# Changing a minibinder against a PPC domain-containing protein

The target is a PPC domain-containing protein from Mycoplasma marinum.

Target sequence: MEYKKLNNGSIALKISIGEKIRESLTKLVADEAIKFAKIEGVGAIENVTLGFLQENGEYKTKEFKEELELLSMKGSIAGDGEIHLHVTLGKKDFSVIGGHFFEGEVIGVGEIFITILSDQSILKKQTGKDKFPTWQLK

Starting binder sequence: DEEKRERAEYRLTILQRMKKEAERKGSKSAETKEALKKGDDFIKMLKEEIKNGKFLEKVFKEKFDFYVKNFPYYI

Predicted complex (target, then binder):
């Protein structure tokens, strides 16, 4: 992967063919000590694992071996460097699938914007009726 | 210096969170249990390196990157 720090403190990230998106983002979060940020991206990927959150707080997962267009990636970095990602993906027949993004491998390119929002993290805790840790804004 | 130690501590924090998420997701397979045990041993080694205060940031990054590649917690 290659990345550039921009004048506004944000990062442009290019993930190359054969590299995995979550693995690459995890390395970047550590290398740049990213505490609280927004993620957006496009690209072409394969071997994607998606999830759908179940009532018990666990994910039902599915693997997609096929080549897919990364139409959108939206996510955040918060807590202890947690990377939370959702995607929409285009199939060859132009139908769309999506869900919680676990991992996928770049086959064309991964072009990702990381918008740094703060040098202070927002903690994540499971409180009240939460099924998983969420932002603690108070 | 202090900045290098803080970066190493952040990498350790990230690894510890990843391990907790793998434990919470609850796979009871022998493969998952072995990966979690190897992860515990690796984290213990990294904690000792930070405590001893004698680590090279490059080497610590290489160990972090190795762990992230070989012990995926979100699969």
């Amino acid at each position: 992967m290659e990345y550039k720090k921009l004048n506004n403190g944000s990062i442009a990230l290019k993930i190359s063919i054969g590299e995995k998106i979550r693995e690459s983002l995890t390395k970047l979060v550590a290398d740049e000590a990213i505490k609280f940020a927004k993620i957006e991206g496009v690209g072409a990927i394969e071997n994607v694992t998606l999830g759908f959150l179940q009532e018990n707080g666990e994910y039902k997962t599915k693997e997609f071996k096929e080549e897919l267009e990364l139409l959108s990636m939206k996510g955040s970095i918060a807590g202890d460097g947690e990377i939370h990602l959702h995607v929409t993906l285009g199939k060859k027949d132009f139908s769309v699938i999506g869900g919680h993004f676990f991992e996928g491998e770049v086959i064309g390119v991964g072009e990702i914007f990381i918008t740094i929002l703060s040098d202070q993290s927002i903690l994540k805790k499971q409180t009240g009726k939460d099924k998983f840790p969420t932002w603690q804004l108070k | 210096d202090e900045e290098k130690r803080e970066r190493a501590e952040y990498r350790l924090t990230i690894l510890q969170r990843m391990k907790k998420e793998a434990e919470r997701k609850g796979s009871k397979s022998a493969e998952t249990k072995e990966a979690l045990k190897k992860g515990d041993d690796f984290i213990k080694m990294l904690k000792e390196e930070i405590k001893n205060g004698k680590f090279l940031e490059k080497v610590f990054k290489e160990k972090f990157d190795f762990y992230v590649k070989n012990f995926p917690y979100y699969i």

None of these binders has been made or tested, so every structure and outcome here is computed rather than measured.

## Trial 1: D65P and K69R

In the binder's third helix, Asp65 rests against the target's Lys27, close to the like-charged Asp31, and Lys69 lies against the target's Glu23. With D65P and K69R, predicted affinity is far lower, and the starting design remains the baseline. The variant has no reliable modelled placement. Proline lacks the backbone NH that a helix needs, so it may distort this stretch.

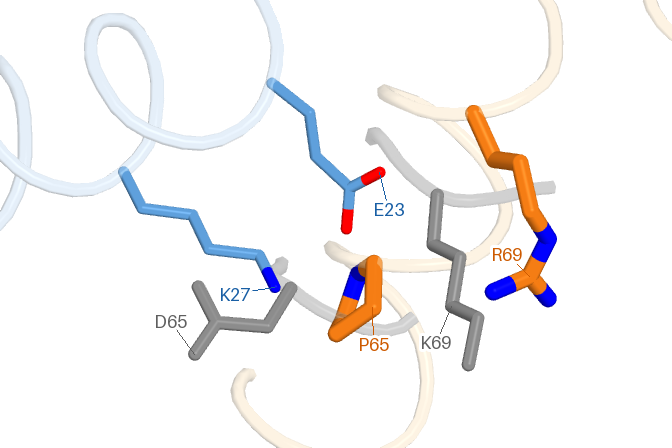
D65P and K69R overlaid on the baseline pose near target Glu23 and Lys27, with old side chains gray, new ones orange and target residues blue. Dashes in these pictures mark polar contacts in a single prediction; the discussion ignores those that don't recur across predictions.

## Trial 2: K69S and Y74M

K69S shortens the lysine beside target Glu23, and Y74M replaces a tail tyrosine that touches target Arg22 and Phe102. The predicted effect is positive, and both changes enter the baseline. Ser69 hydrogen-bonds to the target's Glu23 and Lys27, binder Val68 also reaches that lysine, and Met74 has no lasting contact. A small hydroxyl may let the helix settle closer, although neither change is tested alone.

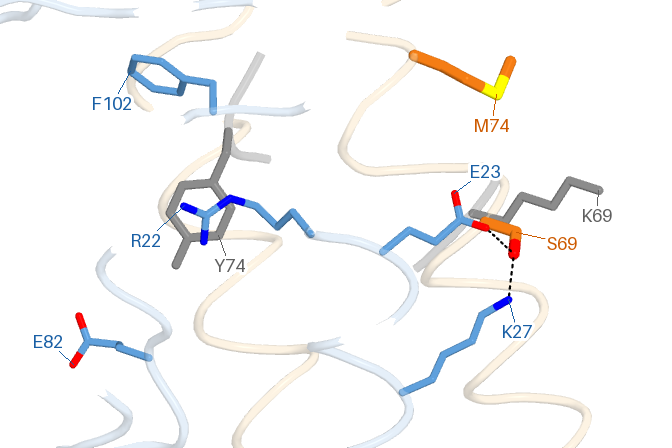
K69S and Y74M with target Arg22, Glu23, Lys27 and Phe102.

## Trial 3: I14F and M18L

I14F and M18L fall in the first helix, where Ile14 sits on the target's Ala30 and Met18 grazes its Thr26. This variant is expected to be a much weaker binder and is dropped. Phe14 contacts target Thr26 instead, Leu18 holds no partner, and binder Arg17 loses its hydrogen bond to the backbone of target Asp80. The ring may be too bulky for the space isoleucine fills.

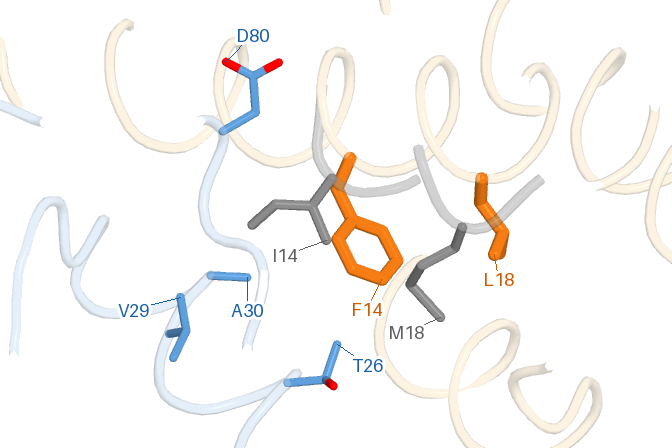
I14F and M18L near target Thr26, Val29, Ala30 and Asp80.

## Trial 4: R11Y, R17S and K25N

Arg11 touches target Ala30 and forms a salt bridge with Asp31. Arg17 hydrogen-bonds to the target backbone at Asp80 and Gly81 and lies along Glu82, while the loop residue Lys25 brushes target Phe102. After R11Y, R17S and K25N, predicted affinity falls sharply, so the baseline stands. No dependable complex emerges, plausibly because two arginines facing acidic groups disappear together.

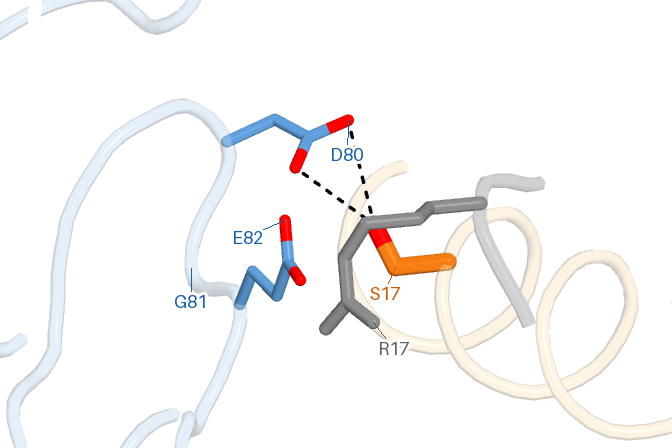
R17S beside target Asp80, Gly81 and Glu82.

## Trial 5: Y10M and T13S

Y10M replaces a first-helix tyrosine that covers the target's Val29, Ala33, Ile34 and Lys35 and hydrogen-bonds to its backbone at Ile34 and Gly81. T13S trims a threonine lying against target Asp80. The result is expected to be a stronger binder and becomes the baseline.

Met10 nestles against target Val29, Ala33, Asp80 and Gly81, and Ser13 adds a hydrogen bond to the Asp80 backbone. A flexible, nonpolar chain and a smaller hydroxyl residue may together fit this loop well enough to offset the tyrosine's lost bonds.

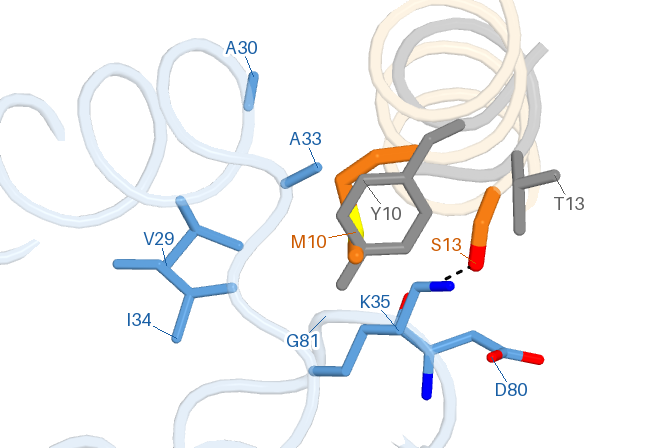
Y10M and T13S among target Val29, Ala33, Ile34, Lys35, Asp80 and Gly81.

## Trial 6: E6D, A35L and F60Q

E6D shortens a first-helix glutamate paired with the target's Lys35. A35L and F60Q alter the second and third helices at positions with no stable target contact. Predicted affinity is higher, and all three changes are carried forward. Asp6 keeps the salt bridge, while binder Ile14 gains contact with target Gly81 and binder Arg17 with Asp80. Leu35 and Gln60 stay off the target, so any contribution from them is probably indirect.

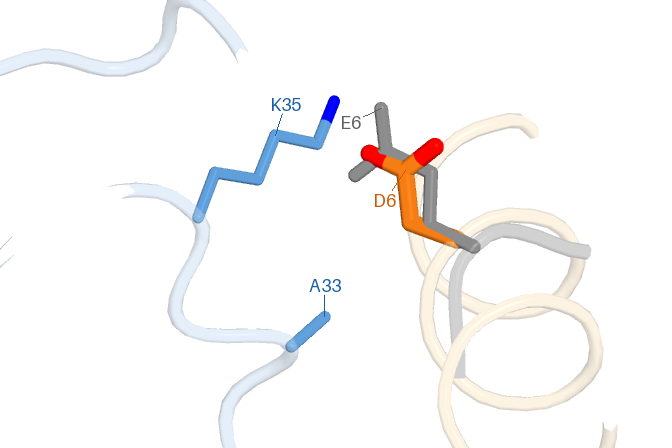
E6D near target Ala33 and Lys35.

## Trial 7: M10K, I14V and F64E

M10K, I14V and F64E alter a nonpolar cluster: Met10 on target Val29, Ala33 and Gly81, Ile14 on Ala30 and Gly81, and Phe64 on Thr26 and Ala30. The predicted effect is strongly negative, and the baseline is kept. The binder's position becomes uncertain. Burying two new charges against a largely nonpolar patch is probably costly, and valine fills less space than isoleucine.

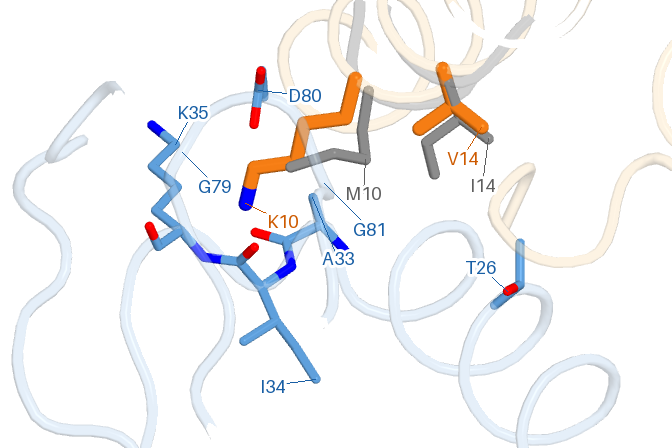
M10K and I14V overlaid on the baseline pose near target Thr26, Ala33 and Gly81.

## Trial 8: M10I, R17M and M18R

This trial combines M10I, facing target Val29, Ala33 and Gly81, with R17M, beside target Asp80 and Glu82, and M18R, which has no regular partner. A much weaker binder is expected, so none is retained.

Ile10 adds target Ala30 to its contacts, while binder Ile14 shifts from Ala30 to Thr26, which Arg18 only skims. Binder Met74, which touches target Thr49 and Phe102 in the baseline, loses both. Met17 keeps its acidic neighbours but offers them no positive charge, which may add to the cost of the altered packing.

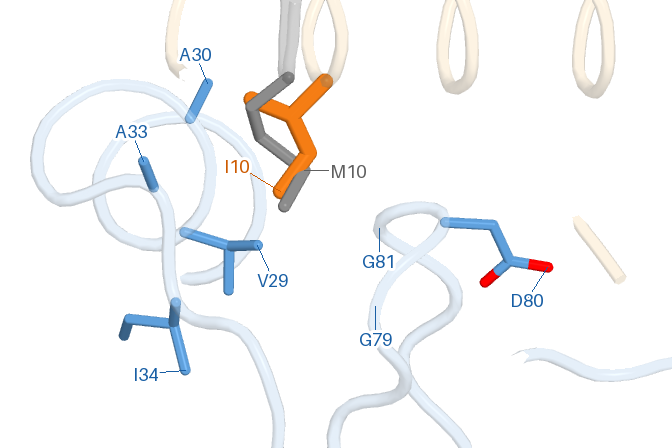
M10I among target Val29, Ala30, Ala33 and Gly81.

## Trial 9: K61L and I75V

K61L replaces a third-helix lysine salt-bridged to the target's Asp31, and I75V shortens the terminal residue, which lightly touches target Arg22 and Thr26. Predicted affinity drops steeply, leaving the baseline in place. Leu61 has no lasting contact, and Val75 meets target Phe102 while binder Met74 loses Thr49 and Phe102. The missing charge pair is a likely contributor.

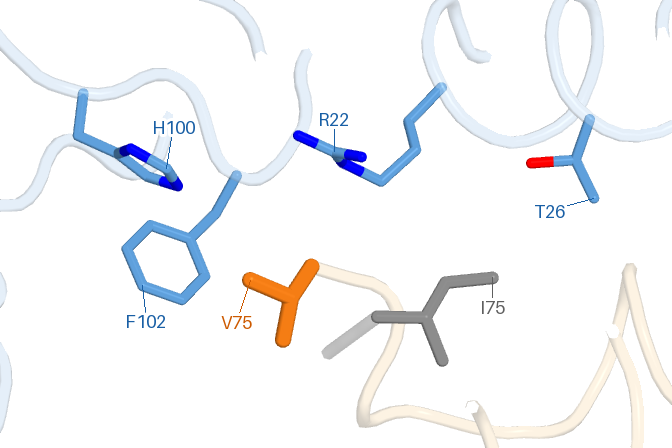
I75V near target Arg22, Thr26 and Phe102.

## Trial 10: R17P, K61H and I75L

R17P, K61H and I75L replace the arginine along target Asp80 and Glu82, the lysine paired with Asp31, and the isoleucine grazing Arg22 and Thr26. The predicted effect is large and negative, and the changes are discarded. The binder adopts a different pose, with His61 hydrogen-bonding to target Thr61 and neither Pro17 nor Leu75 engaged. A proline within the first helix and a lost salt bridge could both undermine the original arrangement.

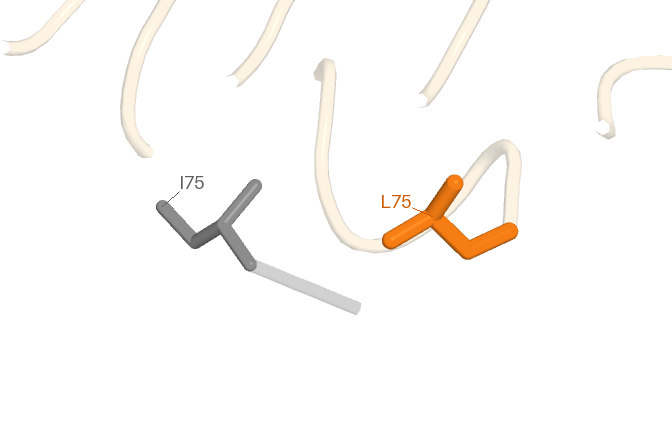
I75L with the old binder overlaid on the new pose and no target residue close enough to draw.

## Trial 11: R11I, F64W and V68A

Arg11 pairs with target Asp31, Phe64 covers target Thr26 and Ala30, and Val68 sits among target Glu23, Thr26 and Lys27. With R11I, F64W and V68A, the design is expected to be a far weaker binder, and the baseline holds. The complex cannot be modelled with confidence. Losing the salt bridge, enlarging the ring and shrinking the valine may each spoil the fit against the target helix.

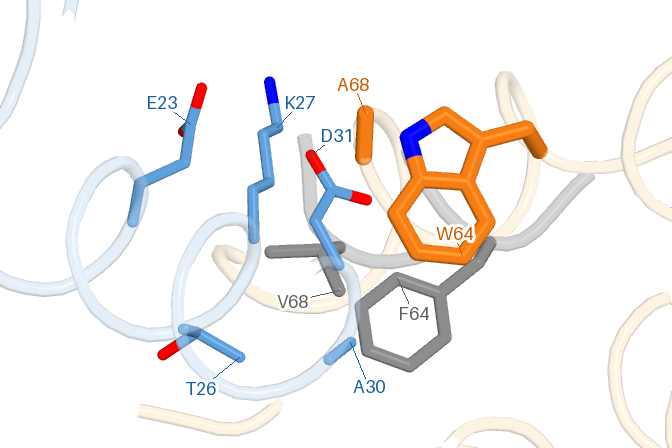
F64W and V68A overlaid on the baseline pose along target Glu23, Thr26, Lys27 and Ala30.

## Trial 12: M10Y, S13T and K38Q

M10Y and S13T restore the starting residues where Met10 meets target Val29, Ala33 and Gly81 and Ser13 bonds to the Asp80 backbone. K38Q changes a second-helix residue without a target partner. Predicted affinity is much lower, so the baseline is unchanged.

Tyr10 regains its broad contacts and backbone hydrogen bonds, but Thr13 hardly reaches target Asp80, and binder Arg17 loses it. Together with trial 5, this suggests that a close fit at Asp80 may matter more than the tyrosine's reach, although K38Q clouds the comparison.

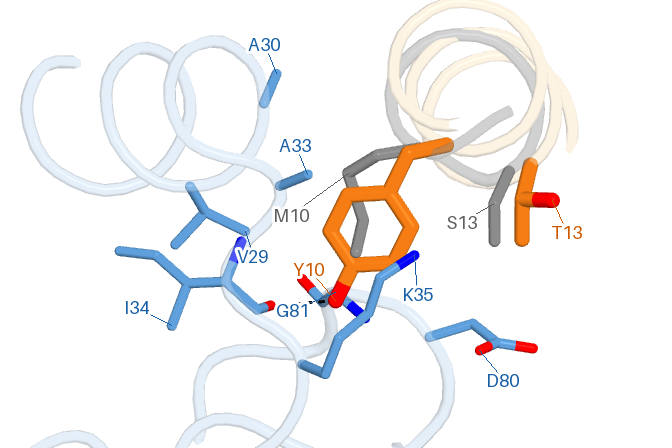
M10Y and S13T near target Val29, Ala33, Ile34, Lys35, Asp80 and Gly81.

## Trial 13: M10T, K61H and F64Y

M10T, K61H and F64Y alter the methionine on target Val29, Ala33 and Gly81, the lysine paired with Asp31, and the ring over Thr26 and Ala30. The predicted effect is sharply negative, and the variant is set aside. Tyr64 adds a hydrogen bond to the target's Thr26 backbone, but Thr10 misses Gly81, His61 scarcely meets Asp31, and binder Ile14 leaves Ala30. Histidine, mostly neutral, is probably a poor substitute for lysine here.

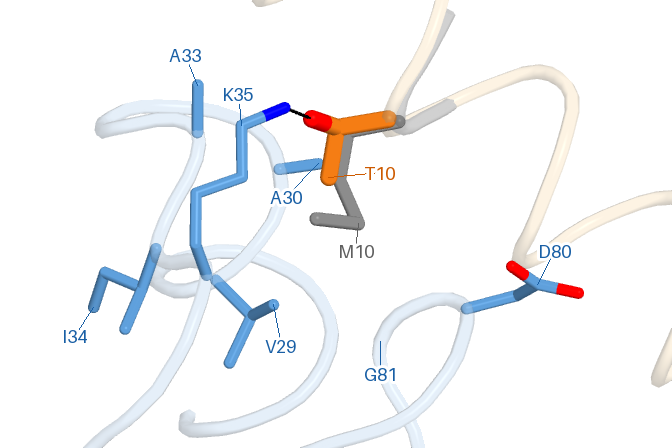
M10T near target Val29, Ala30, Ala33 and Gly81.

## Trial 14: R11Y and D65Q

R11Y replaces the arginine paired with target Asp31, and D65Q neutralizes the aspartate lying near that same acid and against target Lys27. Predicted affinity is far lower, and neither change is kept. Tyr11 touches target Ala30 and hydrogen-bonds to Asp31, while Gln65 stays on Lys27. A neutral hydrogen bond seems not to replace the salt bridge, even with the nearby repulsion relieved.

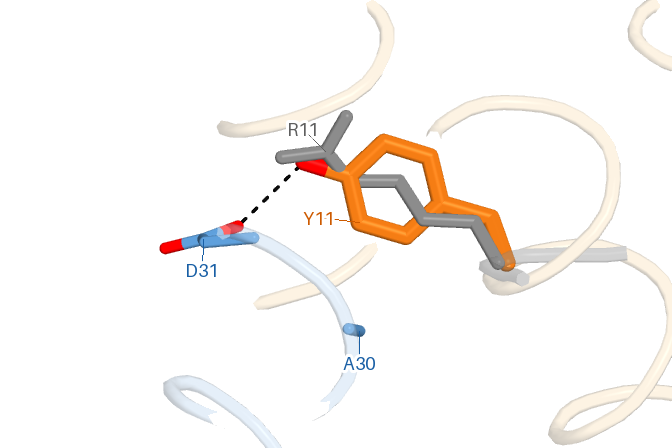
R11Y beside target Ala30 and Asp31.

## Trial 15: S69W and I75F

S69W and I75F put aromatic rings where Ser69 hydrogen-bonds to target Glu23 and Lys27 and Ile75 brushes Arg22 and Thr26. The variant is expected to be a much weaker binder, so the baseline stays. Trp69 only grazes target Glu23, Phe75 reaches target Tyr59, and binder Met74 loses its partners. The new tail contact apparently cannot make up for these losses and the serine's missing bonds.

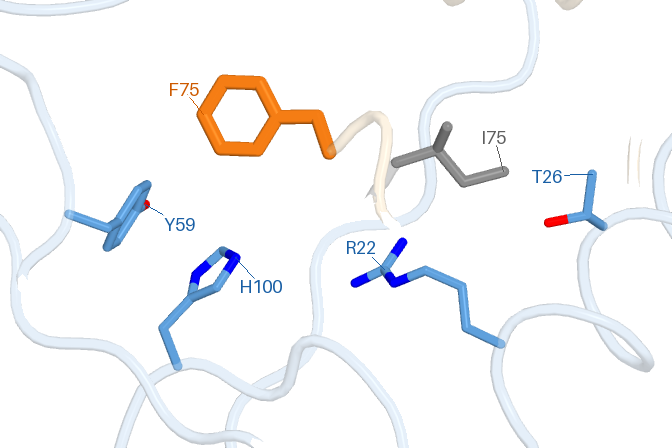
I75F near target Arg22, Thr26 and Tyr59.

## Trial 16: K63I, S69K and I75N

K63I changes a third-helix residue with no steady partner, S69K replaces the serine bonded to target Glu23 and Lys27, and I75N replaces the isoleucine near target Arg22 and Thr26. The predicted effect is negative, and the baseline remains.

Ile63 stays unengaged, and the Asn75 backbone hydrogen-bonds to target Arg22 and His100. Lys69 merely rests on target Glu23, while binder Phe64 loses Thr26 and binder Val68 loses Lys27. This fits the idea that serine helps seat the third helix.

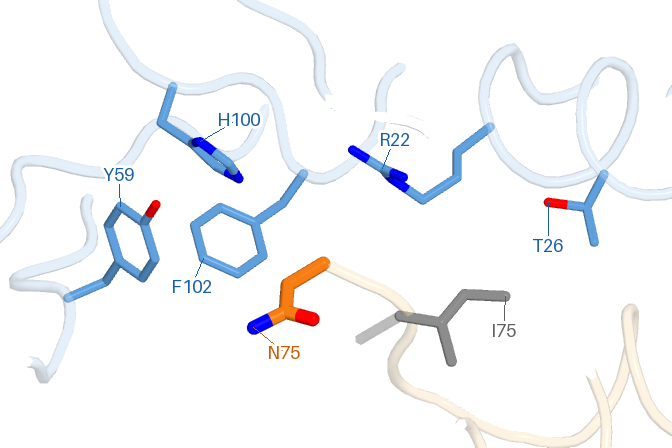
I75N near target Arg22, Thr26 and His100.

## Trial 17: R11V, V68Y and S69N

R11V removes the arginine paired with target Asp31. V68Y and S69N enlarge the valine on target Glu23, Thr26 and Lys27 and the serine bonded to Glu23 and Lys27. Predicted affinity falls a long way, and the changes are dropped. No convincing placement is found, perhaps because the bulkier pair crowds the target helix just as a salt bridge is lost.

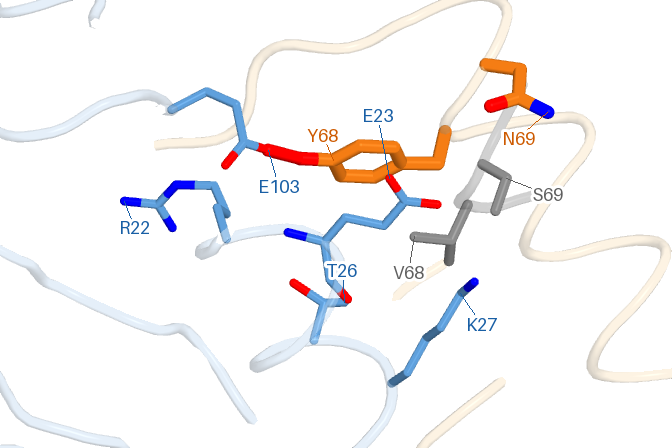
V68Y and S69N overlaid on the baseline pose near target Glu23, Thr26 and Lys27.

## Trial 18: R24L and I75T

R24L replaces a first-helix arginine salt-bridged to the target's Glu58, and I75T replaces the isoleucine skimming target Arg22 and Thr26. A weaker binder is expected, so the baseline is retained. Neither new residue holds a contact, and binder Arg17 slips off target Asp80. The lost charge pair may explain part of the decline.

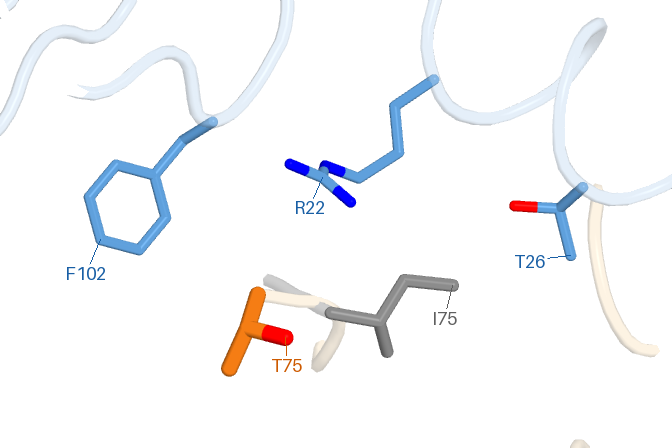
I75T near target Arg22, Thr26 and Phe102.

## The resulting design

The best design is that of trial 6, carrying E6D, Y10M, T13S, A35L, F60Q, K69S and Y74M. Its predicted affinity is far higher than the starting design's, and its interface is modelled with confidence.

Final binder sequence: DEEKRDRAEMRLSILQRMKKEAERKGSKSAETKELLKKGDDFIKMLKEEIKNGKFLEKVQKEKFDFYVSNFPYMI

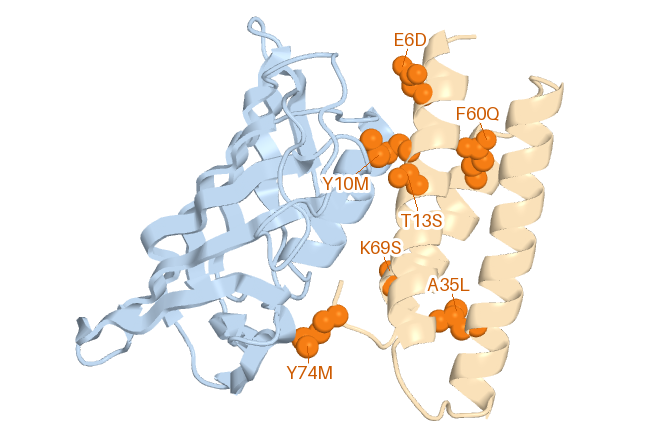
The whole final complex, with the target pale blue, the binder pale orange and side chains that differ from the start as orange spheres.

## What this target wants from a binder

Because every trial combines changes, preferences at single positions are inferences. At the centre, the predictions favor nonpolar side chains of matching size: flexible Met10 on target Val29, Ala33 and Gly81, Ile14 and Phe64 around target Ala30, and Val68 against target Glu23, Thr26 and Lys27.

Around that centre, they favor complementary charges and small hydroxyls. Binder Arg11 and Lys61 pair with target Asp31, Arg17 lies along target Asp80 and Glu82, Arg24 pairs with target Glu58, and Asp6 with target Lys35. Binder Ser13 bonds to the target's Asp80 backbone, and Ser69 to its Glu23 and Lys27. In the tail, Met74 rests on target Thr49 and Phe102, and no variant replacing Ile75 improves the prediction.

The predictions argue against prolines within the contact helices, charges or bulkier rings in the nonpolar centre, larger residues at the two serines, and the loss of positive charges facing the target's acidic residues.